# Varying a nanobody against cellulose synthase

Our target is cellulose synthase from Burkholderiaceae, possibly a single domain of it.

Target sequence: MPTVVDVLLEQHLSPQWRGMLRALAAEFEAQLDRDELRQLMFRIGARFAAEHPLPACESTAELSDALNARWAPIQWGCVELADAGEYLRIIHYGAPLQAFGGEALVWTPAFLQGAYQAWLDAMGAAQLTVMQAGGPGDGYALEFHLARANA

Starting nanobody, numbered sequentially along the chain: EVQLLESGGGEVQPGGSLRLSCAASGFDFSDYAMSWYRQAPGKQREWVSVITARGSTTYAESVKGRFTISRDNAKNTLYLQMSSLRAEDTAVYYCAKAGFTVSRSGATIRWYWGQGTLVTVKP

The predicted pose of the binder on its target:
């Protein structure tokens, strides 16, 4: 039985892409392991961010606005930034990753990880790494942490 | 204190080339992304290019294929090689240090800017 989230996704995802994206994900899974799939999606996300650069931001509020100006017009949900001291929480709501199938949620969030990493690399000091936090659940709310990584 | 000093601007004919330099001091240059921005008279400052600390480069669509950003970490110097220059490239060019950090005090963003160097492409 479809959830409310499933119905909302169907209302926003064009019919011409649904079956194709599921078939694409299934073929990728037949050819690549999970680590390879995450690396591919990470690089795809980095390429996306490079094509949609952010303006110079002078606060985390401006950064949040700039990020949402990239996501909202294409109906890829929205992002919330929350300062947690030694790391920044990046919480992405409503990305249409279920379009690749629920089983693919173990690797498709790496697209967002790569996009955020690329944007923040352009704005931040070296040694800050975006890592996914927790599991994907149903894919509606995806959390990432931006923190200092070991060199 | 952070200091950024651009040089290399001047007048050129359309189709010409220039190389801009930005001498950086007051911070560990190799740890930070560095950017070029430009501002034409009466316009808002616009992003041109960035090179990350890891060496990845990205360009505004209007300059792709014509401009090349690079850095020399041993000399604390950022470069912008500009070629196939057009009248619309006329602007003051600014070197910028990216300033996003996360620390015990929280996340902060502070950008540092040079004073700029003028590039004029004659019509």
């Amino acid at each position: 039985m479809p959830t409310v989230v499933d119905v909302l996704l169907e209302q926003h995802l064009s019919p011409q892409w649904r079956g194709m994206l599921r078939a694409l994900a299934a073929e990728f899974e037949a050819q690549l392991d999970r680590d390879e799939l995450r690396q591919l999606m990470f690089r795809i996300g980095a390429r996306f961010a490079a094509e949609h650069p952010l303006p110079a931001c002078e606060s985390t509020a401006e950064l949040s606005d700039a990020l949402n100006a990239r996501w909202a017009p294409i109906q890829w949900g929205c992002v919330e930034l929350a300062d947690a001291g030694e790391y920044l929480r990046i919480i992405h709501y409503g990305a249409p990753l279920q379009a690749f199938g629920g089983e693919a949620l173990v690797w498709t969030p790496a697209f967002l990880q790569g996009a955020y990493q690329a944007w923040l690399d352009a704005m931040g000091a070296a040694q800050l790494t975006v890592m996914q936090a927790g599991g994907p659940g149903d894919g509606y709310a995806l959390e990432f942490h931006l923190a200092r990584a070991n060199a | 204190e952070v200091q950024l000093l651009e040089s290399g601007g001047g007048e050129v004919q359309p189709g010409g080339s220039l190389r801009l330099s930005c001498a950086a001091s007051g911070f560990d240059f190799s740890d930070y992304a560095m950017s070029w921005y430009r501002q034409a008279p009466g316009k808002q400052r616009e992003w041109v290019s960035v090179i990350t600390a890891r060496g990845s480069t990205t360009y505004a669509e209007s300059v792709k294929g014509r401009f090349t950003i690079s850095r020399d970490n041993a000399k604390n110097t950022l470069y912008l090689q500009m070629s196939s220059l057009r009248a619309e490239d006329t602007a003051v060019y600014y070197c910028a240090k990216a300033g996003f950090t996360v620390s015990r005090s929280g996340a902060t963003i502070r950008w540092y800017w040079g004073q700029g160097t003028l590039v004029t492409v004659k019509p």

Every structure and effect we discuss is a computer prediction, and none has been confirmed by experiment.

## T to D at position 58

We begin with T to D at position 58, which is predicted to weaken binding. The threonine, in CDR2, rests against A50 on a target helix. With aspartate, the nanobody cannot be placed reliably, perhaps because a charge makes a poor neighbour for that small nonpolar side chain.

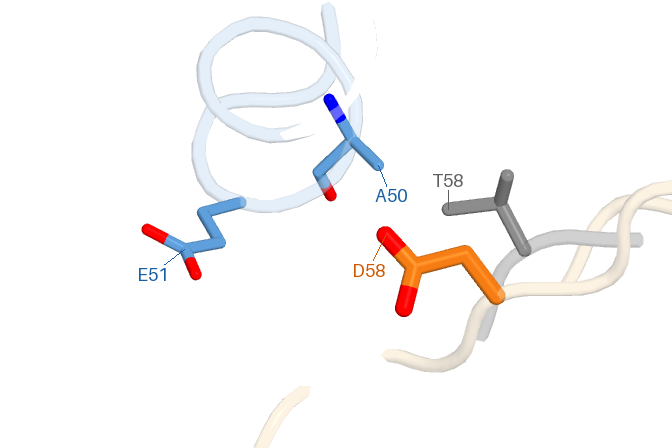
T to D at position 58, with the old side chain in gray, the new one in orange, and target residues A50 and E51 in blue. Throughout, dashed lines are the polar contacts of just the one model drawn; the discussion ignores those that don't recur across predictions.

## G to R at position 106

Moving to CDR3, G to R at position 106 gives a poorer predicted binder. The glycine only grazes the target's D83 and G85, and the arginine variant has no dependable docked structure. The loop may need glycine's small size or backbone freedom here.

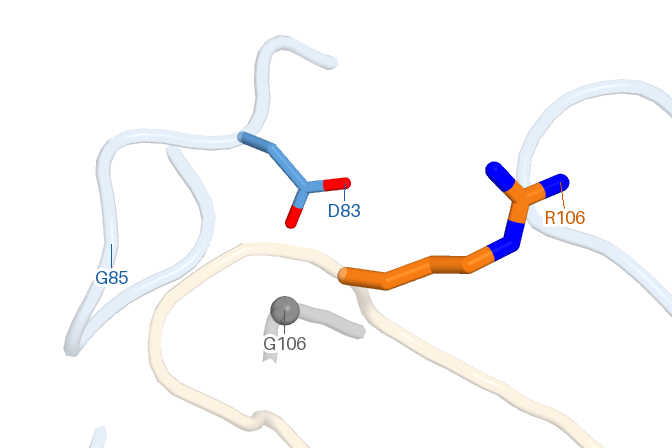
G to R at position 106, beside target residues D83 and G85.

## S to L at position 103

In the same loop, S to L at position 103 is a predicted loss. The serine makes only glancing contact with the target's G85 and E86, so a hydrophobic replacement may have little to bury itself against. The variant's placement is too uncertain to tell.

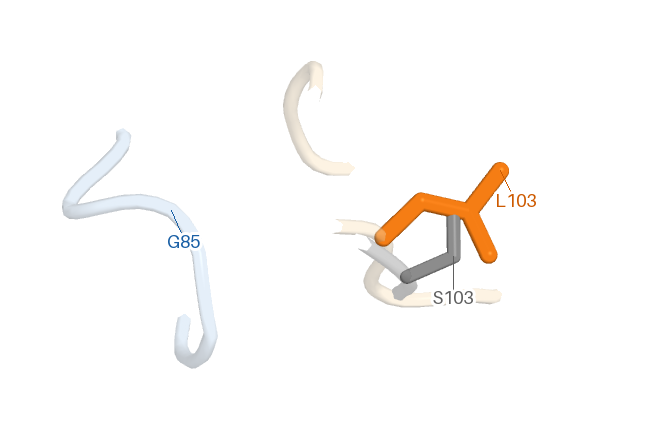
S to L at position 103, near the target's G85.

## A to M at position 98

Next comes A to M at position 98, and predicted binding weakens. This alanine, early in CDR3, sits against the target's M123. Methionine leaves the complex uncertain, possibly because it overfills a space that suits a methyl group.

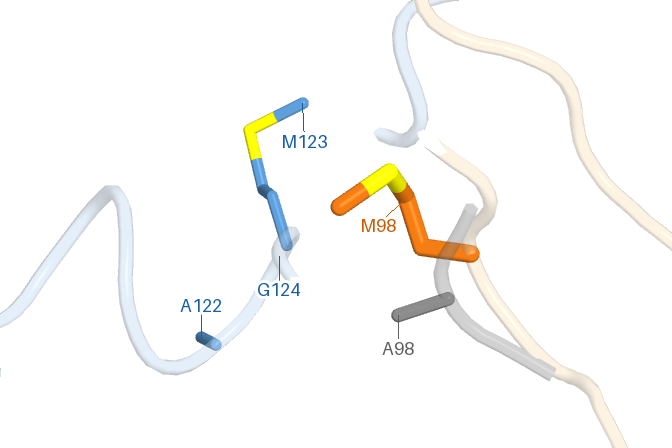
A to M at position 98, overlaid on the earlier design's pose, with target residues A122, M123 and G124.

## W to L at position 111

With W to L at position 111, we see a large predicted loss. This CDR3 tryptophan lies against the target's A56 and hydrogen bonds to the backbone of its C57. Leucine has neither the broad ring nor a side-chain donor, which may be why no convincing complex emerges.

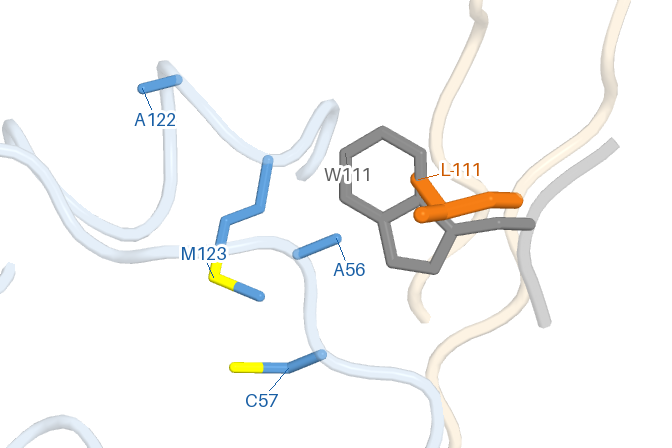
W to L at position 111, among target residues A56, C57, A122 and M123.

## F to N at position 100

F to N at position 100 is predicted to weaken binding greatly. The CDR3 phenylalanine nestles among the target's L63, L120, M123, L128 and L146, with a backbone-to-backbone hydrogen bond to M123. The variant cannot be docked with confidence, and a polar amide is probably ill suited to so oily a pocket.

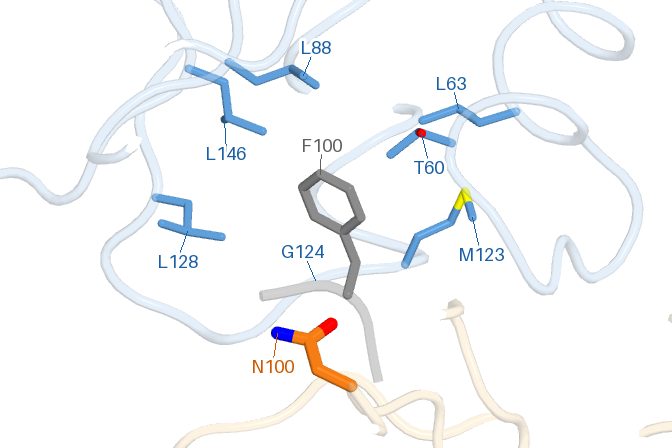
F to N at position 100, overlaid on the earlier design's pose, with target residues including L63, M123, L128 and L146.

## F to S at position 100

F to S at position 100 makes a far poorer predicted binder, again with no reliable placement. Serine is small as well as polar, so it would presumably leave the target's leucine-lined pocket largely empty. The starting design remains our incumbent, the best so far.

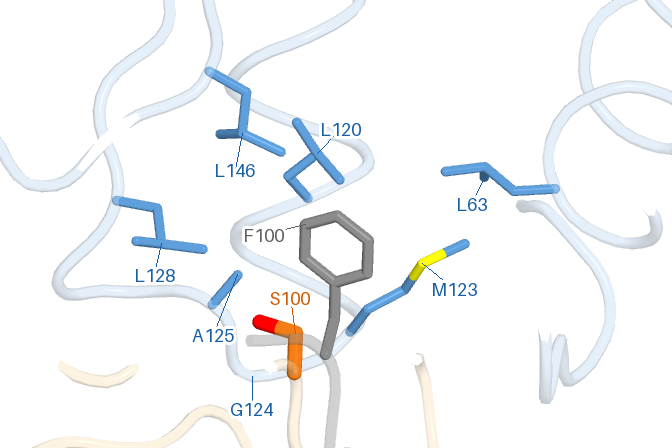
F to S at position 100, with target residues including L63, L120, M123 and L146.

## A to T at position 107

A to T at position 107, in CDR3, is predicted to strengthen binding. Alanine offers a backbone hydrogen bond to the target's D83. Threonine keeps it, adds a side-chain hydrogen bond to D83, and meets the target's T60 and L88. Its hydroxyl and methyl groups seem well matched to this partly polar patch. Although the binder's I109 loses contact with the target's C57, this variant becomes the incumbent.

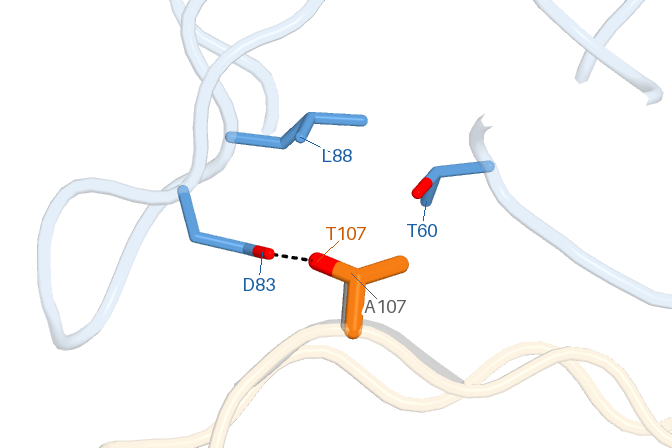
A to T at position 107, with target residues T60, D83 and L88.

## V to S at position 102

With T107 in place, V to S at position 102 brings a large predicted loss. In the incumbent, this CDR3 valine leans on the target's Y87 and L128. Serine yields no trustworthy complex, which suggests that these hydrophobic residues need a nonpolar partner.

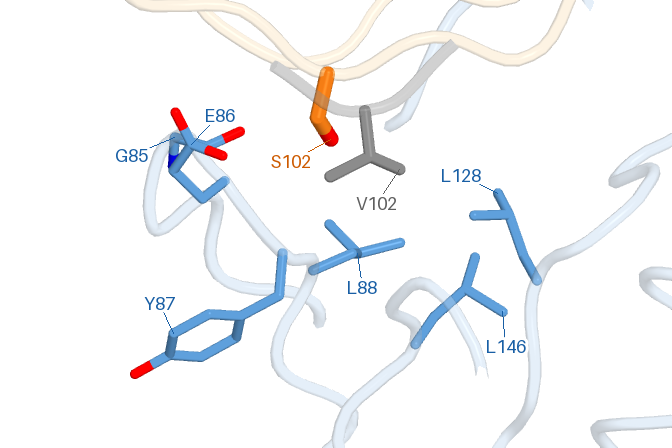
V to S at position 102, with target residues including E86, Y87 and L128.

## R to K at position 104

R to K at position 104 leaves predicted binding about the same. The CDR3 arginine lies against the target's E86 and forms a salt bridge with it, whereas lysine merely brushes G85 and E86. The binder's A33 also loses contact with the target's A122. The salt bridge apparently contributes little, and we keep the incumbent.

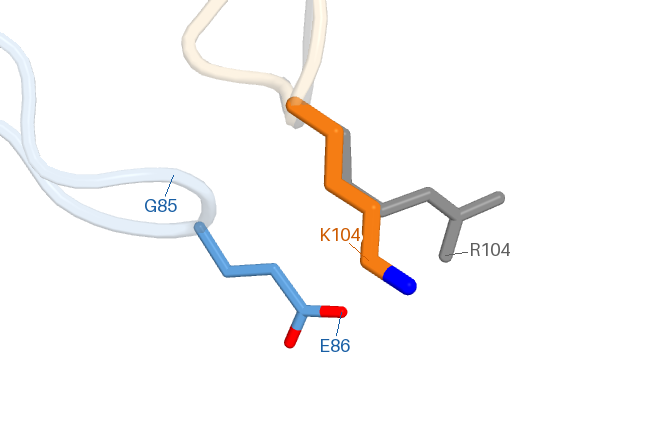
R to K at position 104, beside target residues G85 and E86.

## F to R at position 100

For F to R at position 100, the predicted loss is severe. The incumbent's ring is surrounded by the target's L63, L120, A125, L128 and L146. Burying a charge there is likely to be costly, and the arginine variant finds no credible fit.

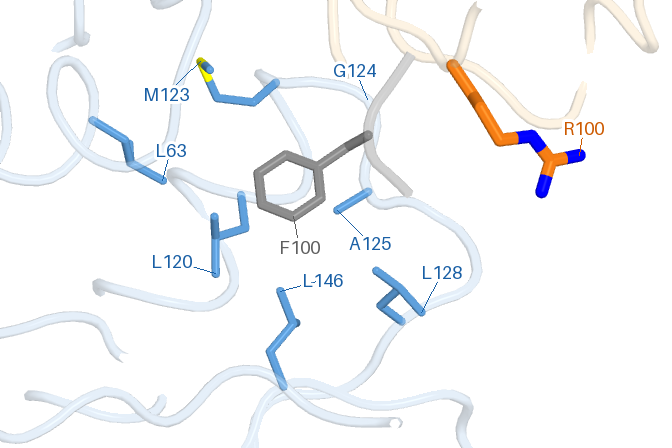
F to R at position 100, overlaid on the earlier design's pose, with target residues including L63, L120, L128 and L146.

## S to I at position 103

S to I at position 103 is predicted to weaken binding. Serine skims the target's G85 and E86, and isoleucine skims only G85, a difference that explains little. Since leucine also fares worse, this part of the loop may prefer something small or polar.

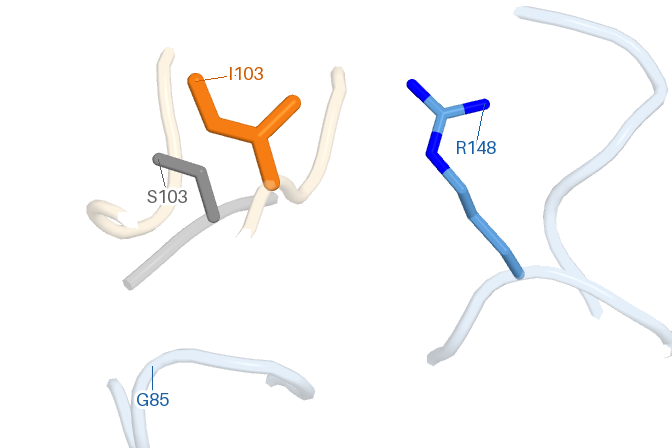
S to I at position 103, with target residues G85 and R148.

## W to R at position 111

This step, W to R at position 111, produces a poorer predicted binder. The incumbent's tryptophan touches the target's A56 and M123 and bonds to its C57 backbone. Arginine retains A56 and gains a salt bridge to the target's E58, but that seems not to repay the lost packing and hydrogen bond.

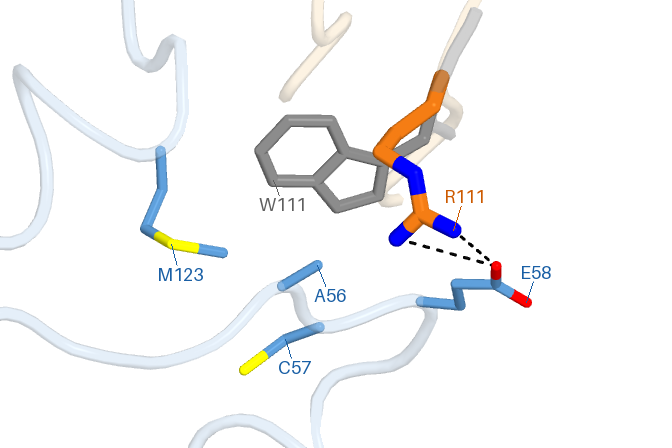
W to R at position 111, with target residues A56, C57, E58 and M123.

## A to I at position 98

A to I at position 98 is predicted to weaken binding sharply. Where alanine fits against the target's M123, branched isoleucine leaves the binding mode unresolved. Taken with methionine, this suggests there is little room to spare.

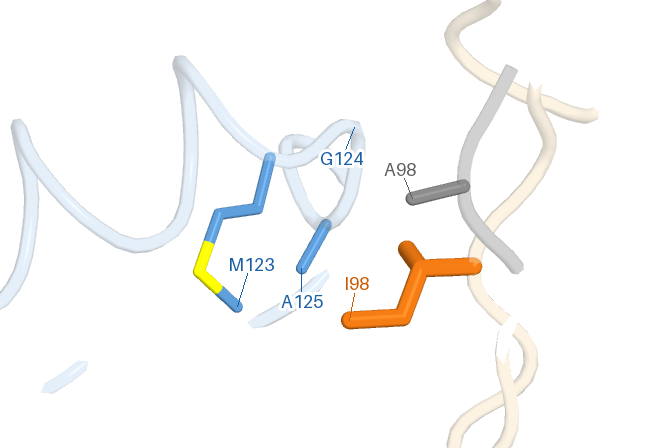
A to I at position 98, near target residues M123, G124 and A125.

## W to F at position 111

W to F at position 111 comes out as a predicted loss. Phenylalanine contacts the target's A56, C57, E58 and M123, but cannot donate tryptophan's hydrogen bond to C57. Elsewhere, the binder's D31 loses its hydrogen bond to target Q127, and its A33 parts from target A122. None of the replacements at 111 shows the C57 bond, so it plausibly matters.

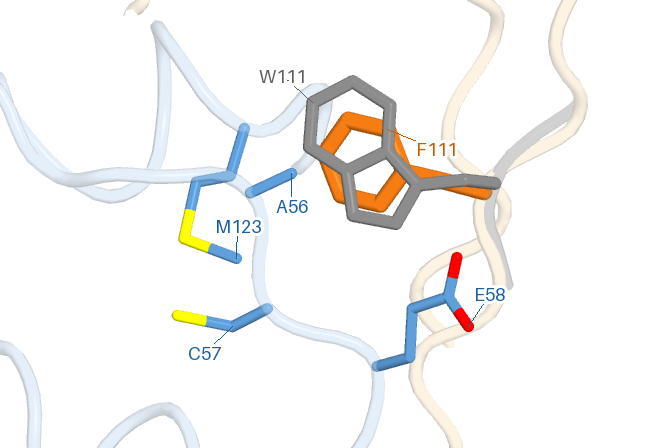
W to F at position 111, with target residues A56, C57, E58 and M123.

## G to E at position 99

G to E at position 99 comes out as a predicted gain. The CDR3 glycine has no consistent target contact, and glutamate only just reaches the target's M123 and G124. The benefit may be indirect, since the binder's F100 now meets target L88 and its I109 regains target C57. We carry E99 forward alongside T107.

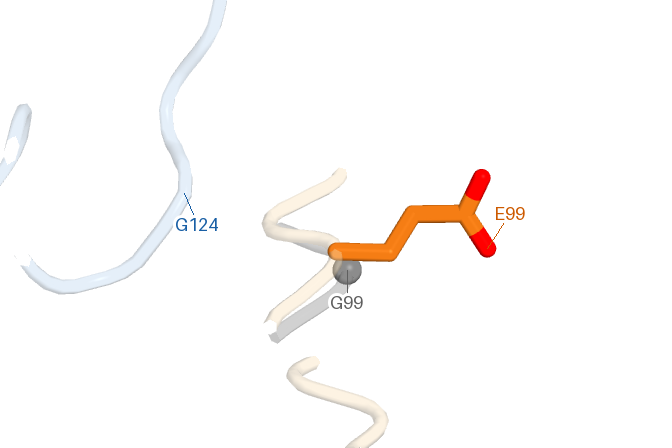
G to E at position 99, near the target's G124.

## F to L at position 100

F to L at position 100 gives a better predicted binder, which becomes the incumbent. Phenylalanine touches the target's L63, L88, L120, M123, A125 and L146. Leucine keeps only M123, along with the backbone hydrogen bond to target G124. Meanwhile, the binder's D31 gains packing against target Q127, and its R104 against target G85. The sparser local contacts do not explain the gain, though a smaller side chain that stays hydrophobic may let the loops settle better.

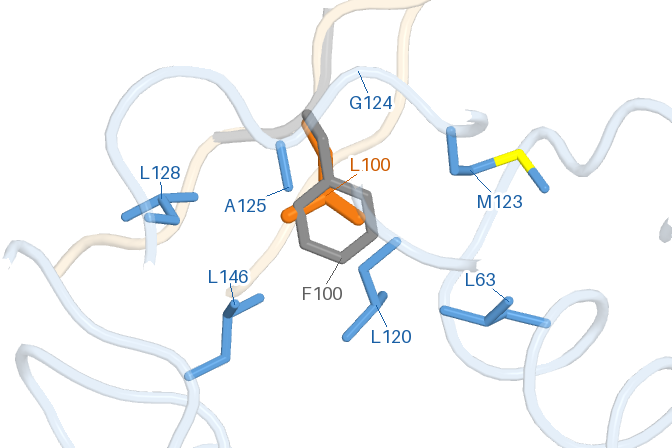
F to L at position 100, with target residues including L63, L120, M123 and G124.

## What this target wants from a binder

The best design combines A to T at position 107, G to E at position 99 and F to L at position 100. It is a far better predicted binder than the start, and its interface is modelled with confidence.

Final sequence: EVQLLESGGGEVQPGGSLRLSCAASGFDFSDYAMSWYRQAPGKQREWVSVITARGSTTYAESVKGRFTISRDNAKNTLYLQMSSLRAEDTAVYYCAKAELTVSRSGTTIRWYWGQGTLVTVKP

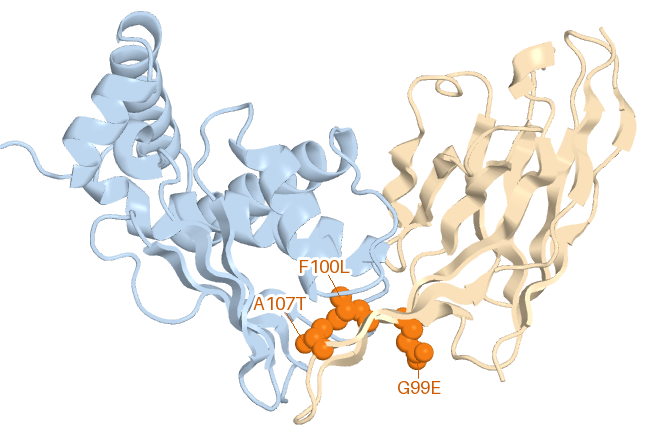
The whole final complex, with the target in pale blue, the binder in pale orange, and side chains that differ from the start as orange spheres.

The predictions favor an interface carried by CDR3. They call for a hydrophobic residue at binder position 100, with leucine ahead of phenylalanine, at least alongside E99 and T107. They favor valine at 102 against the target's Y87, and tryptophan at 111, which both packs and bonds to the target's C57 backbone. Threonine at 107 suits the target's D83 and its neighbours, and glutamate outperforms glycine at 99. At 104, arginine and lysine serve about equally.

Outside CDR3, threonine is preferred to aspartate at 58. The binder's D31, Y32, A33, W47, V50 and R54 also make contacts, but no mutation here tests them.

As for what to avoid, the predictions argue against polar or charged side chains at 100, serine at 102, giving up the tryptophan at 111, and added bulk at 98, 103 or 106, where alanine, serine and glycine respectively fare best.